# Varying a nanobody against a bacterial plasmid stabilization protein

The target is a bacterial plasmid stabilization protein: MYNLIFPFSYEEKAKKFLKKHPELQKQYAKVLELIEINPYHPSLRLHKFKTANFEGYSVAINISYRIAIDFLVTEHEIVFINIGDHKEIYGKK

The binder is a nanobody, which starts as: EVQLVESGGGLVQPGGSLTLSCAASGFISQFALMAWYRQAPGKKRELVAGILNGLPLEYDDSVKGRFTISRDNAKNSVYLQMNSLRAEDTAVYYCARDNPSSDEPAYDVWGQGTLVTVSS

Folding the sequences together gives this model.
């Protein structure tokens, strides 16, 4: 199992996102549980990406929304970075 | 098998405070939705507050600013801090866990409740 790390900056973003999208609370919980067990599970559509300020991965909540994460090598730890739609995660494209 | 046991209820004066605790036995995912409900005599059970992991997501309007839900995964416990208590807060308070297998919220594990009485 992976150890999931939620920095304060992510927790504030996640709280704002889930208050705006209350219908996604159950799906968000299922996604976190699956990341803890196997972040490579096909349904997560794990995907490496890079922006000017970040290099790491994203996983899908659904077709519209994703979570940005990074892997810490030494302790099977995953740091949660950002949550949102395509613009929020990847920037304007 | 999962069981929830509430504690911390009692008699308190208006304006007082109580902390309710909900201890879980057995496995509950740290990401499961957990909630406090309350039921006053002659009324239906109503949501007081909900939490996902460590994120308080819902409060009934009547308790906003007065009640705080929190969770301690290491202790397998959920808490309800109740401040500025009023007579209308008198009820049996229940802790509940959402069914992780359903697509919609469906609380399937309930405690037996703890009585909170707010009276002069």
């Amino acid at each position: 199992m992976y150890n999931l790390i939620f920095p304060f900056s992510y927790e504030e973003k996640a709280k704002k996102f889930l208050k705006k999208h209350p219908e996604l609370q159950k799906q968000y919980a299922k996604v976190l549980e699956l990341i803890e067990i196997n972040p490579y599970h096909p349904s997560l559509r794990l995907h490496k990406f890079k922006t000017a300020n970040f290099e790491g991965y994203s996983v899908a909540i659904n077709i519209s929304y994703r979570i940005a994460i990074d892997f810490l090598v030494t302790e099977h730890e995953i740091v949660f970075i950002n949550i949102g739609d395509h613009k929020e995660i990847y920037g304007k494209k | 098998e999962v069981q929830l046991v509430e504690s911390g209820g009692g008699l308190v004066q208006p304006g007082g405070s109580l902390t309710l605790s909900c201890a879980a036995s057995g496995f509950i995912s740290q990401f499961a939705l957990m909630a406090w409900y309350r039921q006053a005599p002659g009324k239906k059970r109503e949501l007081v507050a909900g939490i996902l992991n460590g994120l308080p997501l819902e409060y009934d309007d009547s308790v906003k600013g007065r009640f705080t839900i929190s969770r301690d995964n290491a202790k397998n416990s959920v808490y309800l801090q109740m401040n500025s208590l009023r007579a209308e807060d008198t009820a049996v308070y229940y802790c509940a866990r959402d069914n992780p297998s359903s697509d919609e919220p469906a609380y399937d594990v309930w405690g037996q409740g703890t009585l909170v009485t707010v009276s002069s």

The site is mostly helical. Target residues Leu4, Phe6, Tyr28, Ala29 and Leu32 offer nonpolar surface, alongside polar Gln25 and charged Glu11, Lys26, Lys30, Glu33 and Glu36. The nanobody meets it with all three binding loops, CDR1, CDR2 and CDR3. Numbering runs sequentially along each chain, without an antibody scheme.

Structures and outcomes here are computed rather than measured, with each binding change reflecting how a structure prediction model rates the variant's interface. Every round is compared with the parent sequence, the best design so far.

## Round 1: lysine in place of Gln30, valine in place of Phe31

This CDR1 pair is predicted to bind far worse. In the parent sequence, Gln30 hydrogen-bonds to target Glu36, while Phe31 nestles against target Leu4, Phe6, Ala29, Leu32, Glu33 and Glu36. The variant cannot be placed reliably. Valine is probably too small to replace the ring, though either substitution could contribute.

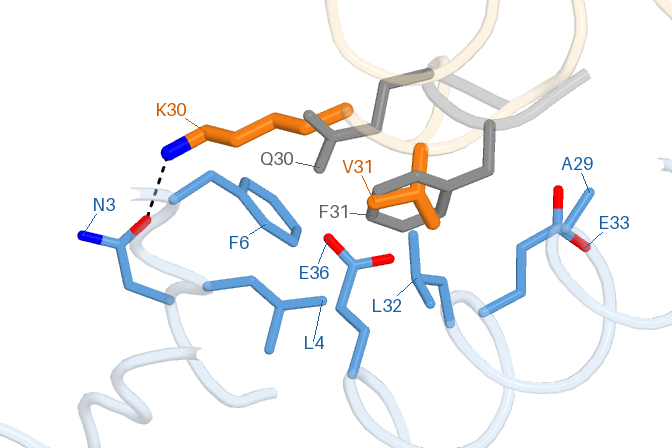
Lysine and valine in place of Gln30 and Phe31 near target Phe6, Leu32 and Glu36, with old side chains gray, new ones orange and target residues blue. Dashes in these pictures mark polar contacts in a single prediction; the description keeps to bonds found in a majority of the models.

## Round 2: tyrosine in place of Asp98

Predicted binding is far worse with this CDR3 substitution. Asp98 rests against target Lys26 and forms a salt bridge with it, whereas the tyrosine variant has no dependable pose. Losing the negative charge is a plausible cause, as is the added bulk.

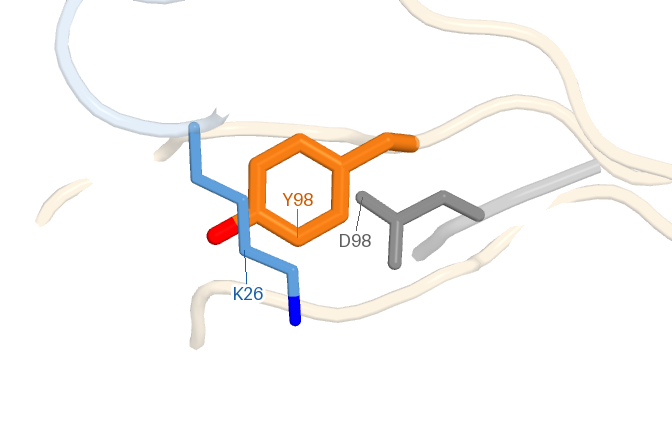
Tyrosine in place of Asp98, beside target Lys26.

## Round 3: valine in place of Phe31, arginine in place of Asn99

Together these are predicted to bind far worse, and the resulting geometry is uncertain. Asn99, in CDR3, ordinarily makes a backbone hydrogen bond with target Lys26. Arginine might repel that lysine, but its effect cannot be separated from the loss of the Phe31 ring.

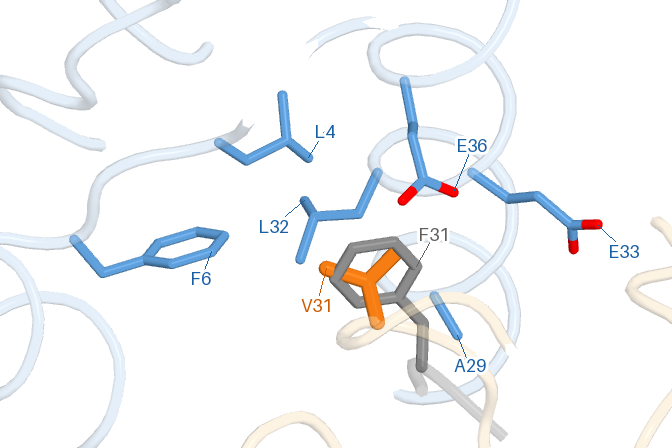
Valine in place of Phe31, near target Leu4, Phe6 and Leu32.

## Round 4: asparagine in place of Ser29, isoleucine in place of Leu57

The variant is predicted to bind worse. Beforehand, Ser29 in CDR1 only grazes target Glu33, and Leu57 in CDR2 lies against target Leu18 and Gln25. Isoleucine branches nearer the backbone and may fit less well, but with no reliable pose, neither substitution can be singled out.

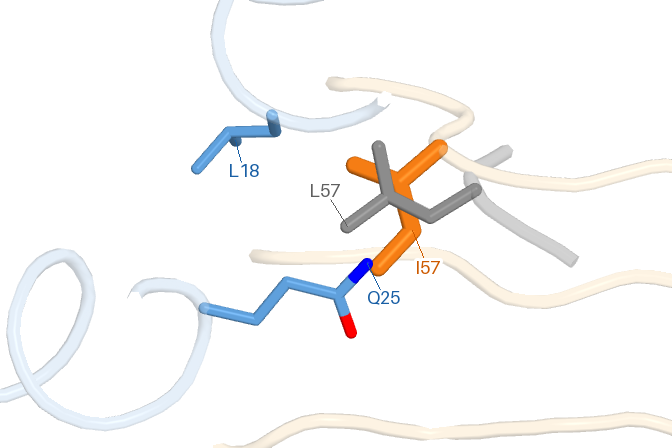
Isoleucine in place of Leu57, with target Leu18 and Gln25.

## Round 5: tyrosine in place of Asp103

Predicted binding stays about the same, and the parent sequence is retained. This CDR3 aspartate forms a salt bridge with target Lys30, while tyrosine merely brushes target Lys26. The charge pair appears dispensable, perhaps because water solvates those charges about as well as they satisfy each other.

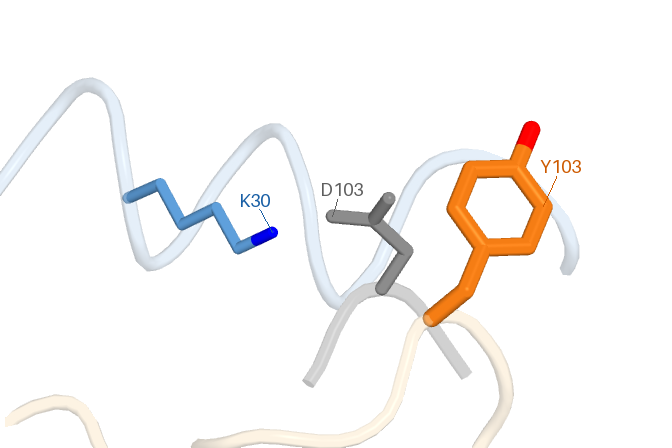
Tyrosine in place of Asp103, near target Lys30.

## Round 6: tyrosines in place of Glu58 and Asn99

With both tyrosines, the nanobody is predicted to bind far worse. In the parent sequence, Glu58 in CDR2 just reaches target Gln25, and Asn99 has its backbone bond with target Lys26. The rings may crowd the helix, although the variant's placement is too uncertain to tell.

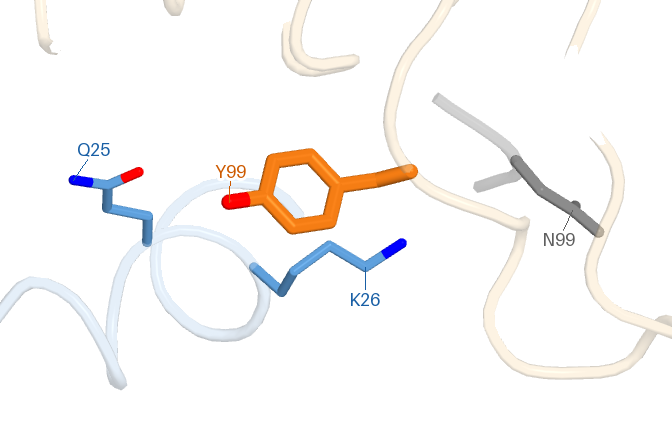
Tyrosine in place of Asn99, overlaid on the earlier design's pose near target Gln25 and Lys26.

## Round 7: isoleucine in place of Pro105

This CDR3 variant is predicted to bind better and becomes the parent sequence. Proline sits against target Lys26, while isoleucine only skims target Gln25 and Lys26, so the contacts do not explain the gain. Removing proline's backbone constraint might let the loop settle more comfortably.

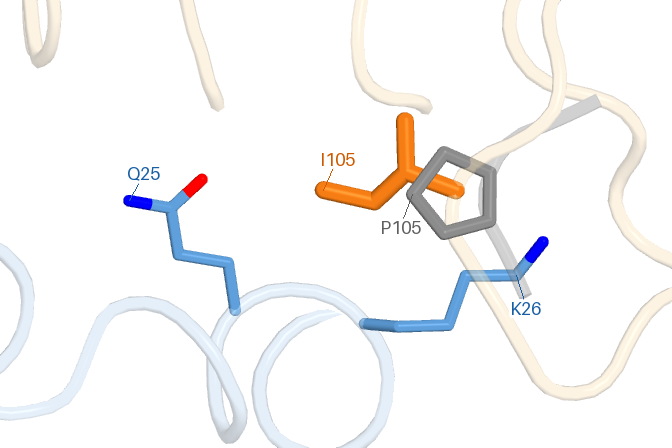
Isoleucine in place of Pro105, beside target Gln25 and Lys26.

## Round 8: glutamate in place of Phe31

Far worse binding is predicted, and no trustworthy pose emerges. Phenylalanine covers the target's nonpolar Leu4, Phe6 and Leu32. Glutamate there would probably pay twice, once for burying a charge and again for approaching the target's acidic Glu33 and Glu36.

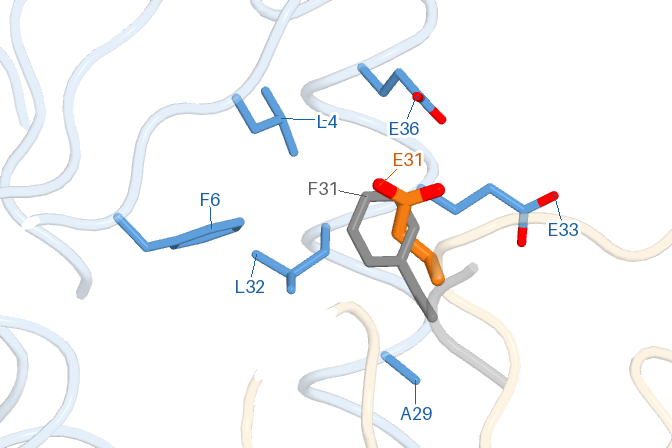
Glutamate in place of Phe31, near target Leu32, Glu33 and Glu36.

## Round 9: isoleucine in place of Leu33, arginine in place of Gly54

This combination is predicted to bind better, and both substitutions carry forward. In CDR1, Ile33 keeps leucine's contact with target Gln25 and adds target Ala29. In CDR2, Arg54 forms a salt bridge with target Glu11, where glycine had no lasting partner.

Nearby, binder Glu58 gains a hydrogen bond to target Gln25, while binder Leu52, Leu55 and Leu57 lose packing against target Gln25, Glu11 and Lys15, respectively. The benefit could come from either substitution or both.

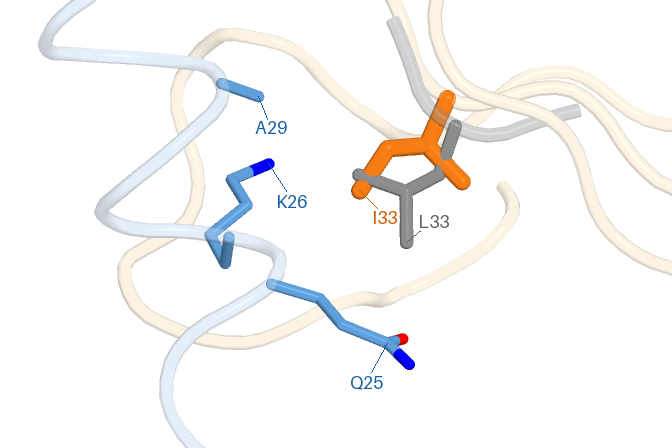
Isoleucine in place of Leu33, with target Gln25, Lys26 and Ala29.

## Round 10: isoleucine in place of Leu52, tyrosine in place of Asn99

Here the prediction is for worse binding. Ile52 in CDR2 still meets target Tyr28 and Ala29, and Tyr99 keeps the backbone bond with target Lys26.

The cost may be indirect. Although binder Leu55 regains target Glu11, Arg54 loses its salt bridge and Glu58 its hydrogen bond, and binder Lys64 approaches the like charge of target Lys19.

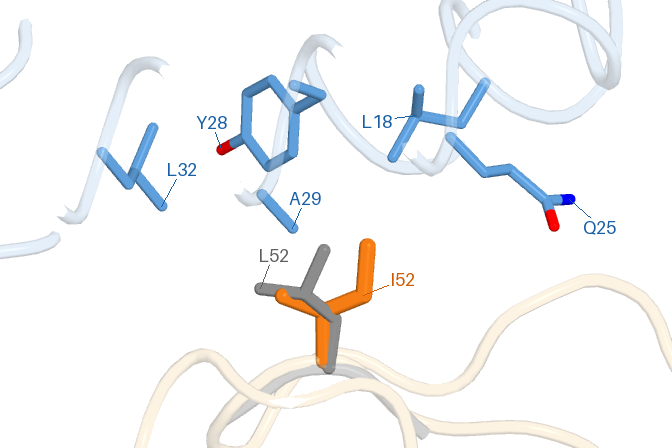
Isoleucine in place of Leu52, near target Tyr28 and Ala29.

## Round 11: tryptophan in place of Ile105

The tryptophan variant is predicted to bind far worse. Isoleucine by now lies against target Lys26, and tryptophan extends that packing to target Gln25. Binder Glu104 gains a backbone bond to the lysine, but Ser102 loses a hydrogen bond to it and Glu58 loses its bond to the glutamine. The large ring may disturb the polar network more than its extra packing repays.

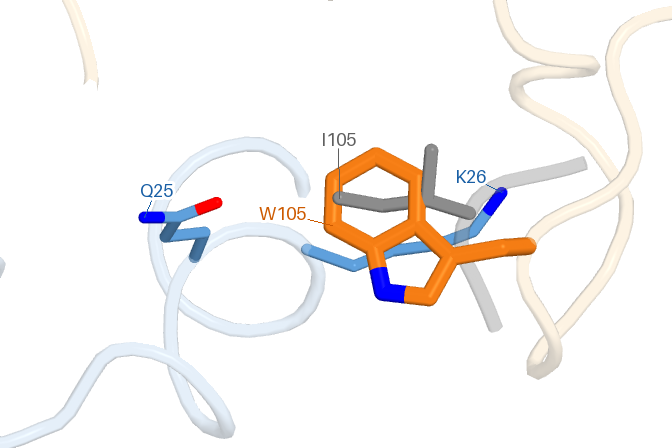
Tryptophan in place of Ile105, beside target Gln25 and Lys26.

## Round 12: proline in place of Arg54

Predicted binding is essentially unchanged, so arginine stays. Proline trades the salt bridge for packing against target Phe6 and Glu11. Binder Leu55 also reaches that glutamate, Ser29 replaces Phe31 against target Glu33, and binder Glu58 loses its hydrogen bond. Either packing compensates or the salt bridge contributes little.

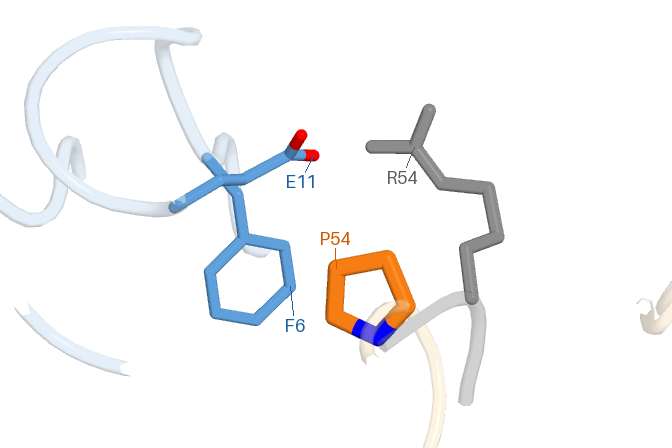
Proline in place of Arg54, with target Phe6 and Glu11.

## Round 13: tryptophan in place of Leu55

Better binding is predicted, and this CDR2 substitution joins the parent sequence. Leucine touches target Ala14 and Lys15. Tryptophan instead lies against target Phe6 and Glu11 and hydrogen-bonds to the glutamate. Its broad ring and NH donor seem to suit this mixed aromatic and acidic patch, even though binder Glu58 loses its bond to target Gln25.

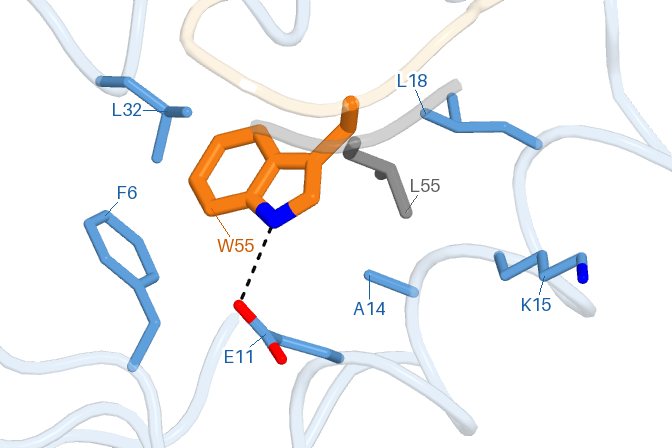
Tryptophan in place of Leu55, near target Phe6, Glu11, Ala14 and Lys15.

## Round 14: tyrosine in place of Phe31, glycine in place of Trp55

The pair is predicted to bind far worse. Tyrosine keeps most of phenylalanine's contacts but loses target Glu33, and binder Gln30 no longer bonds to target Glu36. Glycine gives up tryptophan's packing and hydrogen bond entirely. That loss looks costly, though tyrosine's hydroxyl may also play a part.

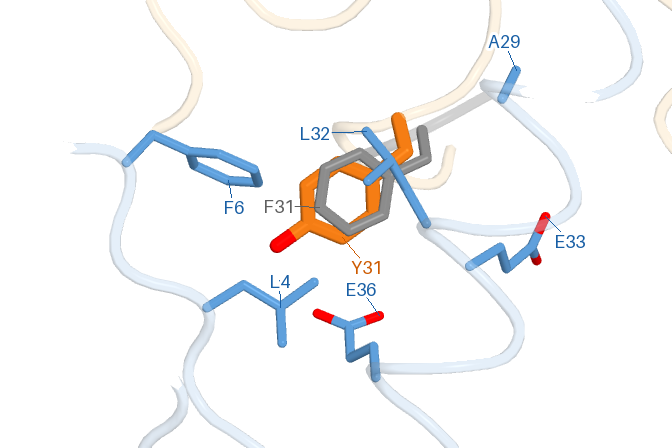
Tyrosine in place of Phe31, near target Phe6, Leu32 and Glu36.

## Round 15: asparagine in place of Phe31

On its own, this substitution makes predicted binding far worse. Of the ring's partners, asparagine retains only target Leu32. Binder Ser29 gains a hydrogen bond to target Glu33, and binder Trp55 reaches target Tyr28 and Leu32, but these apparently cannot make up for a small polar residue on a hydrophobic patch.

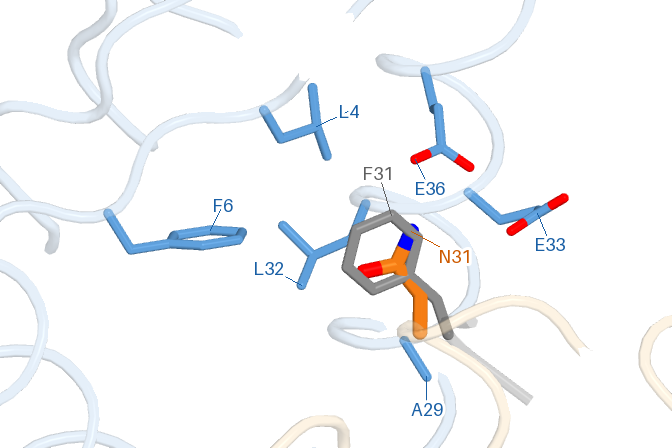
Asparagine in place of Phe31, with target Leu4, Phe6 and Leu32.

## Round 16: histidine in place of Trp55

With histidine, the nanobody is predicted to bind far worse. The smaller ring still touches target Glu11 but loses both the hydrogen bond and the packing against target Phe6. New contacts from binder Ile33 and Glu104 to target Lys26 do not compensate, suggesting that tryptophan's reach matters.

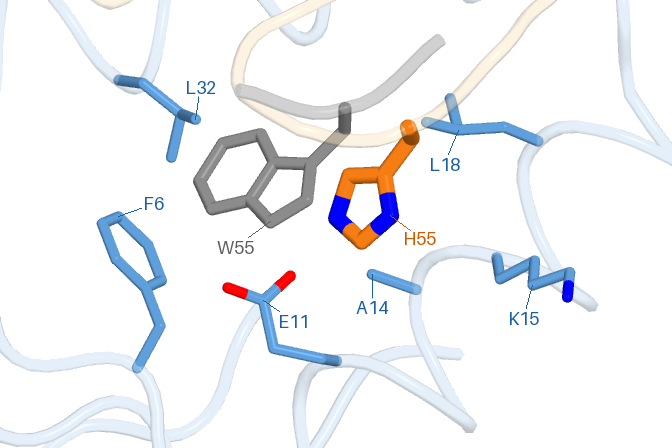
Histidine in place of Trp55, near target Phe6 and Glu11.

## What this target wants from a binder

The best design comes from round 13 and is predicted to bind far better than the start. It carries isoleucine in place of both Leu33 and Pro105, arginine in place of Gly54, and tryptophan in place of Leu55.

Its sequence is: EVQLVESGGGLVQPGGSLTLSCAASGFISQFAIMAWYRQAPGKKRELVAGILNRWPLEYDDSVKGRFTISRDNAKNSVYLQMNSLRAEDTAVYYCARDNPSSDEIAYDVWGQGTLVTVSS

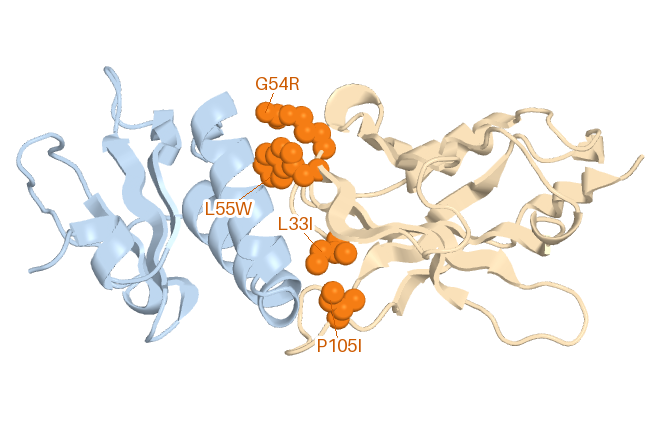
The final complex, with the target pale blue, the binder pale orange and side chains that differ from the start as orange spheres.

The predictions favor two aromatic anchors on the binder: phenylalanine at 31, covering target Leu4, Phe6 and Leu32, and tryptophan at 55, spanning target Phe6 and Glu11. Around target Lys26, they favor an acidic Asp98 and a medium-sized hydrophobic Ile105, accompanied by hydrogen bonds from binder Asn99 and Ser102. The binder's aliphatic Ile33, Leu52 and Leu57 line the helix and Gln30 bonds to target Glu36, though none of these four is tested alone.

Binder positions 54 and 103 look more forgiving, as each can give up a salt bridge with little predicted effect. The substitutions the predictions most clearly disfavor are a small polar or acidic residue at 31, a smaller ring at 55, and bulky aromatics at 98 or 105.